The binder covers a mostly helical face of its target, a Barstar (barnase inhibitor) domain-containing protein from Bacteroides. Greasy and aromatic side chains cluster there, ringed by lysines, arginines and a few glutamates. The binder is a small protein that meets this face with three helices. The structures and binding effects described here are all computed, and none of them is a laboratory result.

Target sequence: MKYIQFINEDVEIPEDSYIVRIPVITNKEELYAELMSKLKFPSYFGKNWDALDDVFRDFCWIANDNIVIIHKGITGLSKKDLNLYVASIVDCIESWIYQSILDNERKVGNNTEWEAPLHHVWFIFPEKEKEIIMDIIYEWIQVRKYKYCLR
Starting binder, the first reference: MRRRRRRRRRFAKEQFKRAKELAQEVIDLKGEIEKTSDPEELEEMAEFIVELLMELIVIFEKIKFDPETEKEIKKDLKKLFEILDEVIKKLREQ

Modelled complex:
Amino acid sequence: MKYIQFINEDVEIPEDSYIVRIPVITNKEELYAELMSKLKFPSYFGKNWDALDDVFRDFCWIANDNIVIIHKGITGLSKKDLNLYVASIVDCIESWIYQSILDNERKVGNNTEWEAPLHHVWFIFPEKEKEIIMDIIYEWIQVRKYKYCLR
Amino acid sequence: MRRRRRRRRRFAKEQFKRAKELAQEVIDLKGEIEKTSDPEELEEMAEFIVELLMELIVIFEKIKFDPETEKEIKKDLKKLFEILDEVIKKLREQ
């Protein structure tokens, strides 16, 4: 997977990237504090999952095209909070896929009046967390199957 | 008004073509899944399928299609979820 990687240290990253390194976190409050500080969240950030999703779709205060979030460990979160954070990660990636599609539509339509920054957001985890995190991703994707596969 | 309507139809046609390409890439893996017992290869296939599903889901949810086109994309999504289920099941049997 391009934007979710499981690598032991020394990640090869595009040279013009905004890179943050998040220490091992064990609860939601630590997660918010680290993300707020290192990604420079705006002062209106409300410290809840909906607010996190909003800033993950935005990043207008970061000039770099690539935003790279390197986690040293997230599986210390409670099962509930880990599931919610992984869902926010998937939502983040899908939001930027959508913005890429819209950006392509603007190019085809020759609309040059307004250009929002297009970001690529990367999430990097230790290899040891791969099984746990990928199982949550698989389950999250499959929960959405109901919308598409009934009838 | 006609220019905007024609642009939306062309854009939707482009996204449908992309959706069919994504679905076909996953469907092409089905034969390889049956042949593969290596856990590392199965993980790579599952990751690839998830990556393509994320894009296809975005196309389906965010792009407005006519009902017949929506039905076709839904049919492909169903196939892709079934293929992912097969890979995950095989992984968990490891």
């Amino acid at each position: 997977m391009k934007y979710i990687q499981f690598i032991n240290e020394d990640v090869e990253i595009p040279e013009d990237s905004y890179i943050v390194r998040i220490p091992v976190i064990t609860n939601k409050e630590e997660l918010y504090a680290e993300l707020m500080s290192k990604l420079k969240f705006p002062s209106y950030f409300g410290k809840n999952w909906d607010a996190l999703d909003d800033v993950f779709r935005d990043f207008c205060w970061i000039a770099n095209d690539n935003i790279v979030i390197i986690h040293k460990g997230i599986t210390g979160l409670s099962k509930k909070d880990l599931n919610l954070y992984v869902a926010s990660i998937v939502d983040c990636i899908e939001s930027w896929i959508y913005q890429s599609i819209l950006d392509n539509e603007r190019k085809v339509g020759n609309n040059t009046e307004w250009e929002a920054p297009l970001h690529h957001v990367w999430f990097i985890f230790p290899e040891k967390e791969k099984e746990i995190i990928m199982d949550i991703i698989y389950e999250w994707i499959q929960v959405r199957k109901y919308k598409y596969c009934l009838r | 008004m006609r220019r905007r309507r024609r642009r939306r139809r062309r854009f939707a046609k482009e996204q449908f073509k992309r959706a069919k390409e994504l679905a076909q890439e996953v469907i092409d893996l089905k034969g390889e899944i049956e042949k593969t017992s290596d856990p590392e290869e199965l993980e790579e296939m599952a990751e690839f399928i998830v990556e393509l599903l994320m894009e296809l889901i975005v196309i389906f949810e965010k792009i407005k299609f006519d009902p017949e086109t929506e039905k076709e994309i839904k049919k492909d999504l169903k196939k892709l979820f079934e293929i992912l289920d097969e890979v995950i099941k095989k992984l968990r049997e490891q």

On the target, the greasy patch includes I97, Y98, I101, Y138, I141 and Y148, and the positive charges include K130, R144, K145 and K147. In the starting model, binder helix 2 runs through the middle: M54 and V58 sit among nonpolar groups, while E43, E47 and E61 pair with basic residues. Helix 3 adds F81 and D85, and helix 1 adds F11. Each round below tests mutations on the reference, which changes only when a round beats it. Try to guess each answer before reading on.

Round 1: both mutations are in helix 2. What does E47F/E55I do?

Prediction: predicted affinity falls sharply, and the reference stays. E47 starts out touching the target's M1 and forming a salt bridge with its K130. F47 rests against F6, K130 and M134 instead, while I55 keeps E55's contact with I97. A likely cost is the lost charge pairing, since phenylalanine cannot neutralize a lysine.

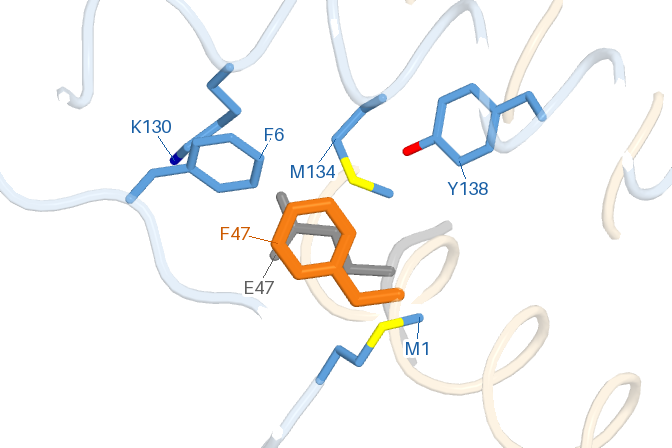
Close-up of E47F, old side chain gray and new one orange, with target residues M1, F6, K130, M134 and Y138 in blue. Only one of the repeated predictions is pictured each time, with dashes for its possible hydrogen bonds; the text follows the consensus of the predictions, so the two can differ.

Round 2: helix 3 takes two conservative-looking mutations. How does F81Y/D85E fare?

Prediction: a large fall in predicted affinity, so the reference is unchanged. F81 packs against the target's I141, K145 and Y148. Y81 gains a hydrogen bond to the backbone of I141 but loses Y148. E85 keeps D85's salt bridge with K145 but not its hydrogen bond to Q142. The added polar hydroxyl may suit this greasy spot poorly, though the two mutations cannot be separated.

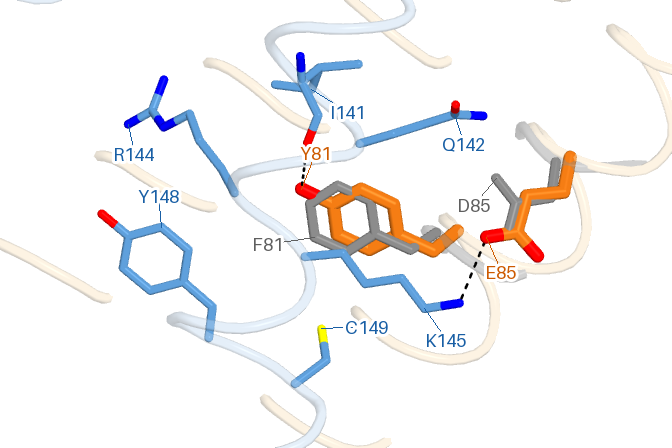
Close-up of F81Y/D85E, with target residues I141, Q142, R144, K145, Y148 and C149 drawn.

Round 3: one mutation is in helix 1, the other in helix 3. What follows from Q15W/K78R?

Prediction: predicted affinity holds about level, and the reference is kept. Q15 only grazes the target's I101, whereas W15 packs against I101 and N104. R78 keeps K78's contact with C149, adds Y148 and hydrogen-bonds to that residue's backbone. The contacts do not explain why these gains bring no benefit.

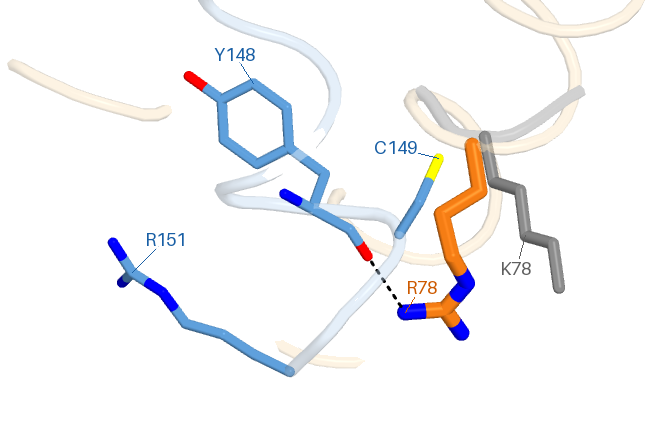
Close-up of K78R, with target residues Y148, C149 and R151 drawn.

Round 4: two neighbors in helix 2 change together. Where does E61K/K62V lead?

Prediction: predicted affinity falls, and the mutations are dropped. E61 forms salt bridges with the target's R144 and K147 and a hydrogen bond to Y148. K61 finds a new partner in E94 but sits near R144, which carries the same charge. V62 still touches Y98 and adds I101. Reversing the charge at 61 is the likelier problem, given the basic residues nearby.

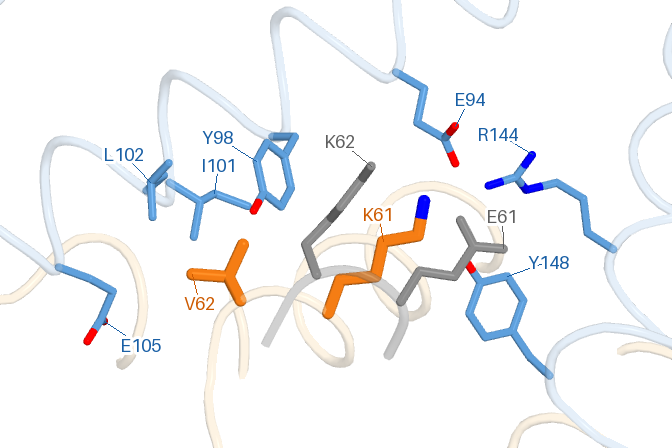
Close-up of E61K/K62V, with target residues E94, Y98, I101, L102, E105 and R144 drawn along with Y148.

Round 5: one mutation is near the start of helix 1, the other in mid-helix 2. What does R10M/M54L do?

Prediction: predicted affinity drops, so the reference carries on. R10 hardly reaches the target's V108, and M10 makes no steady contact. M54 packs against V90, E94 and I141, while L54 keeps only the last two. Leucine is shorter than methionine and may fill this pocket less well, but R10M has not been ruled out as a contributor.

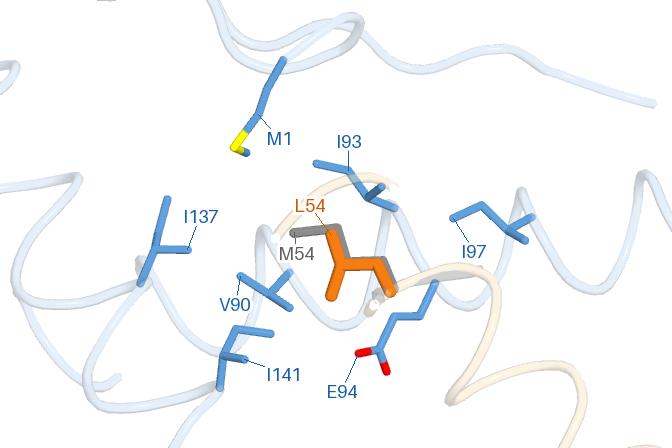
Close-up of M54L, with target residues M1, V90, I93, E94, I97, I137 and I141 drawn.

Round 6: helix 2 and helix 3 take one mutation each. What happens with E51R/I88V?

Prediction: predicted affinity falls by a large margin, and the reference stands. E51 touches the target's M1 and hydrogen-bonds to the backbone of K2. R51 keeps M1 but loses that hydrogen bond. V88 still packs against Y138, as I88 does. Swapping an acid for a base at 51 is a plausible cause, although contacts made by M54, E61 and L77 also weaken.

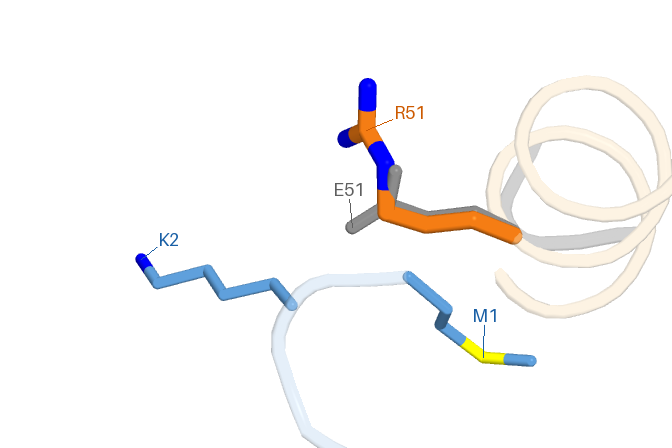
Close-up of E51R, with target residues M1 and K2 drawn.

Round 7: both mutations lie in helix 3. What is the effect of F81T/L84I?

Prediction: the reference survives, as predicted affinity falls. F81 spans the target's I141, K145 and Y148, and T81 reaches only K145. L84 brushes I141 and Q142, while I84 has no steady contact. Threonine is small and lacks an aromatic ring, which probably leaves this patch poorly covered.

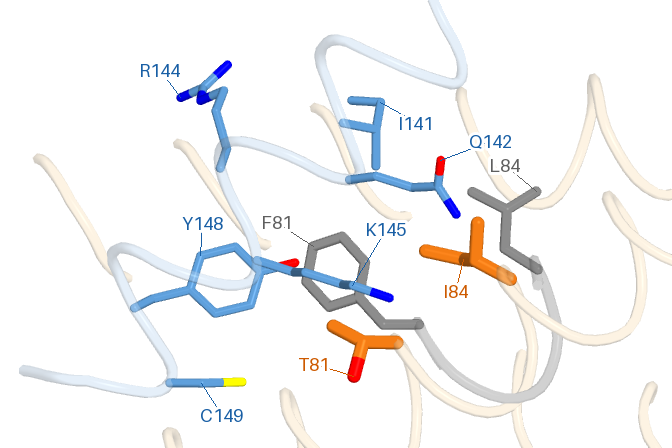
Close-up of F81T/L84I, with target residues I141, Q142, R144, K145, Y148 and C149 drawn.

Round 8: helix 1 and helix 2 each change once. How does F11Q/E61N score?

Prediction: much lower predicted affinity, so neither mutation is kept. F11 packs against the target's I101 and E105, and Q11 retains only I101. N61 keeps the hydrogen bond to Y148 but loses both salt bridges, to R144 and K147. Asparagine has no charge to offer those bases, and glutamine is a polar stand-in for a greasy ring. Either could be to blame.

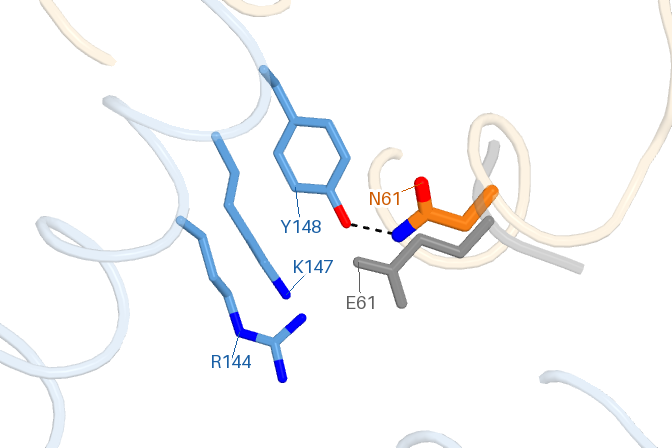
Close-up of E61N, with target residues R144, K147 and Y148 drawn.

Round 9: two adjacent helix 2 residues both become leucine. What does I59L/F60L do?

Prediction: predicted affinity declines, and the reference remains. L59 packs against the target's I101, which I59 merely grazes. L60 still touches Y148, but without F60's aromatic ring, a possible loss beside a tyrosine. Elsewhere, E61 now lies near the like-charged E94, and F81 loses Y148.

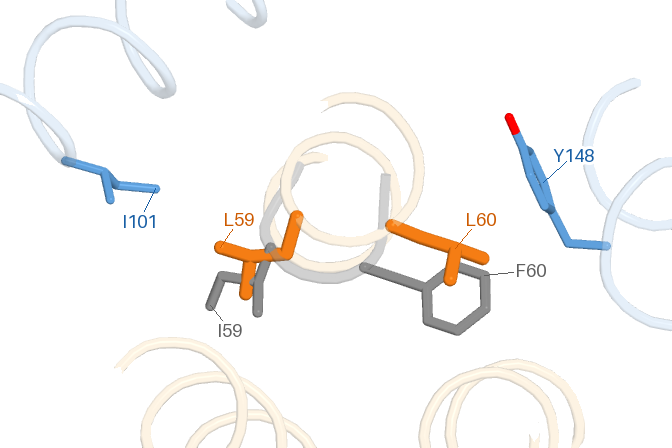
Close-up of I59L/F60L, with target residues I101 and Y148 drawn.

Round 10: the mutations sit near opposite ends of the binder, in helices 1 and 3. What comes of R10E/L91Y?

Prediction: there is next to no change in predicted affinity, and the reference is retained. R10 and L91 barely meet the target, at V108 and Y138 respectively, and E10 and Y91 have no steady contact at all. With so little to lose, a flat result is unsurprising.

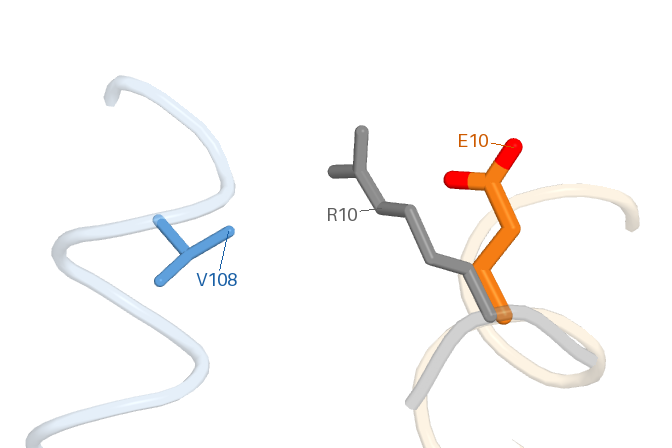
Close-up of R10E, with target residue V108 drawn.

Round 11: positions 61 and 62 in helix 2 change again. What does E61D/K62N do?

Prediction: predicted affinity rises, and this design becomes the new reference. D61 keeps the salt bridge with the target's K147 and the hydrogen bond to Y148, and also packs on that tyrosine, though the pairing with R144 is lost. N62 holds K62's contact with Y98. Keeping the negative charge at 61 fits the basic surroundings, but the gain belongs to the pair.

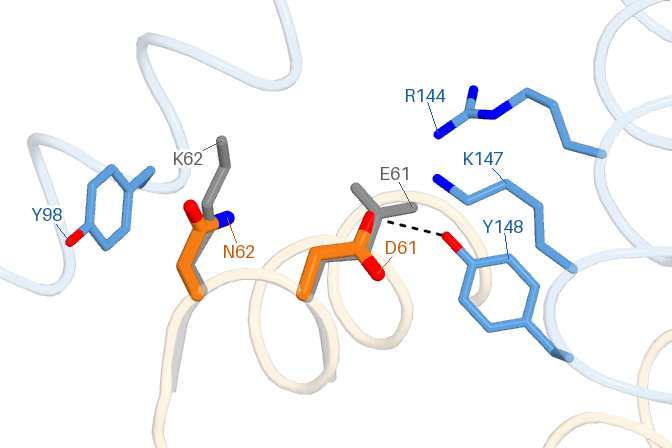
Close-up of E61D/K62N, with target residues Y98, R144, K147 and Y148 drawn.

Round 12: two histidines enter the new reference, in helices 2 and 3. Where does M54H/D85H end up?

Prediction: predicted affinity plunges, and the round 11 design stays. M54 packs against the target's E94 in this reference, while H54 only skims its neighbors. H85 gives up D85's salt bridge with K145 and hydrogen bond to Q142. One mutation removes a flexible greasy side chain and the other an acid facing a lysine, so both may contribute.

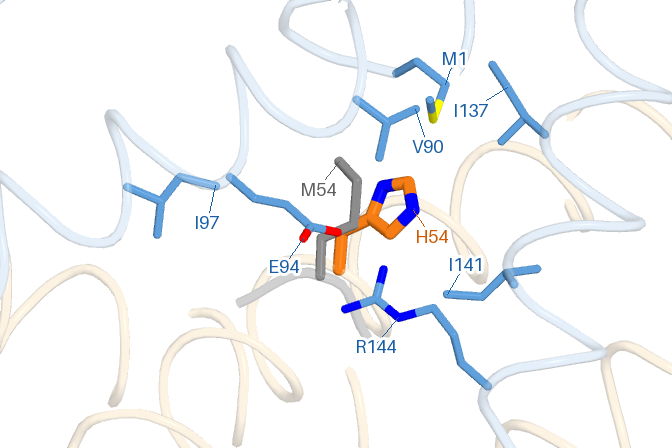
Close-up of M54H, with target residues M1, V90, E94, I97, I137, I141 and R144 drawn.

Round 13: two phenylalanines go in, one in helix 2 and one in helix 3. What does I57F/L84F do?

Prediction: predicted affinity improves, and both mutations join the reference. I57 touches only the target's Y148, whereas F57 reaches W140, I141, R144 and Y148. F84 packs against Y138 and I141, the latter barely brushed by L84. D61 also regains its salt bridge with R144. Larger aromatic side chains probably cover this greasy area better, with credit shared between them.

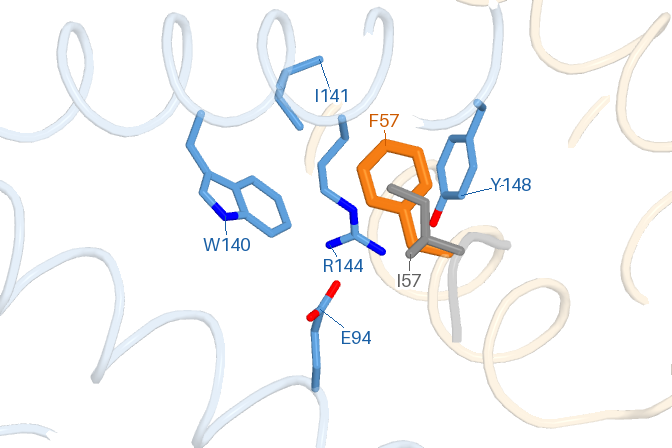
Close-up of I57F, with target residues E94, W140, I141, R144 and Y148 drawn.

Round 14: helix 1 and helix 3 each trade a residue for arginine. What does E14R/K71R change?

Prediction: predicted affinity stays about where it was, as does the reference. E14 sits near the target's like-charged E105, and R14 turns that into a salt bridge. Position 71 has no steady contact before or after. Why the new charge pair earns nothing is not clear from the contacts.

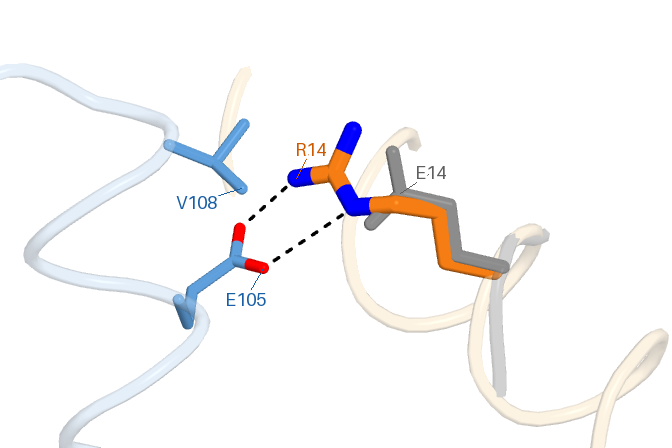
Close-up of E14R, with target residues E105 and V108 drawn.

Round 15: one mutation shortens an acid in helix 2, the other puts leucine in helix 3. How does E47D/K74L compare?

Prediction: predicted affinity is essentially unchanged, and the reference is not replaced. D47 keeps the salt bridge with the target's K130 but loses M1. L74 packs on Y148, which K74 scarcely touches. Retaining the acid at 47 may help explain why little is lost.

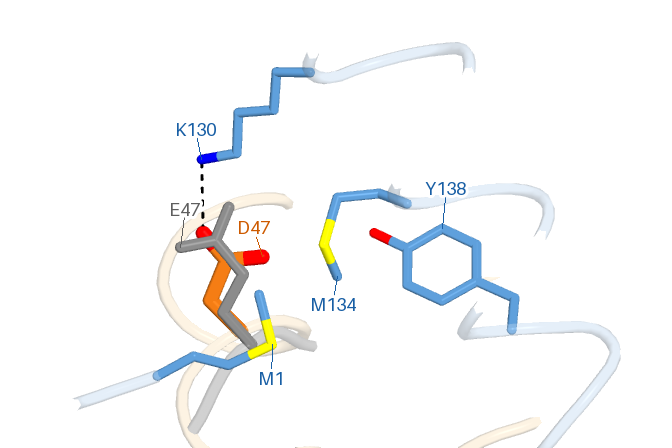
Close-up of E47D, with target residues M1, K130, M134 and Y138 drawn.

The best design overall is therefore the one from round 13, which carries I57F/E61D/K62N/L84F and is predicted to bind better than the start.

Final binder: MRRRRRRRRRFAKEQFKRAKELAQEVIDLKGEIEKTSDPEELEEMAEFIVELLMELFVIFDNIKFDPETEKEIKKDLKKLFEIFDEVIKKLREQ

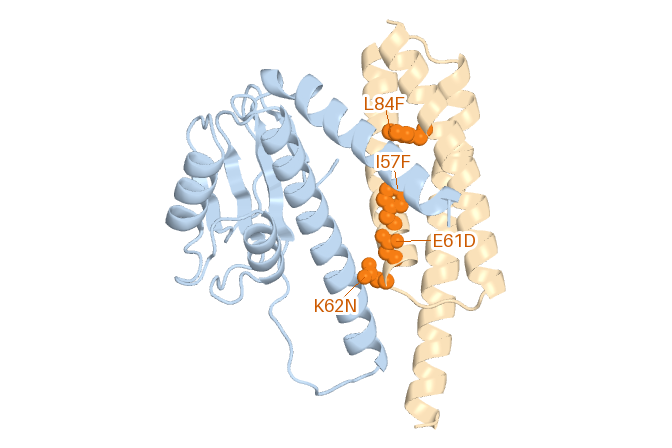
The whole final complex, target pale blue and binder pale orange, with the side chains that differ from the start shown as orange spheres.

What does this target want from a binder? The predictions favor broad greasy and aromatic cover over Y138, W140, I141 and Y148, with phenylalanine at binder positions 57, 81 and 84. Position 54 seems to want methionine, since leucine and histidine both accompany losses, and F60 also looks worth keeping. Around that core, acids should face the target's bases: aspartate at 61 toward R144 and K147, aspartate at 85 toward K145, and glutamate or aspartate at 47 toward K130. The predictions warn against a base or a neutral residue at 61, a polar replacement at 81, and probably arginine at 51. Most of these lessons come from paired mutations, so the share owed to each position remains uncertain. New contacts at the rim, as at 14, 15 and 78, are no guarantee of a gain.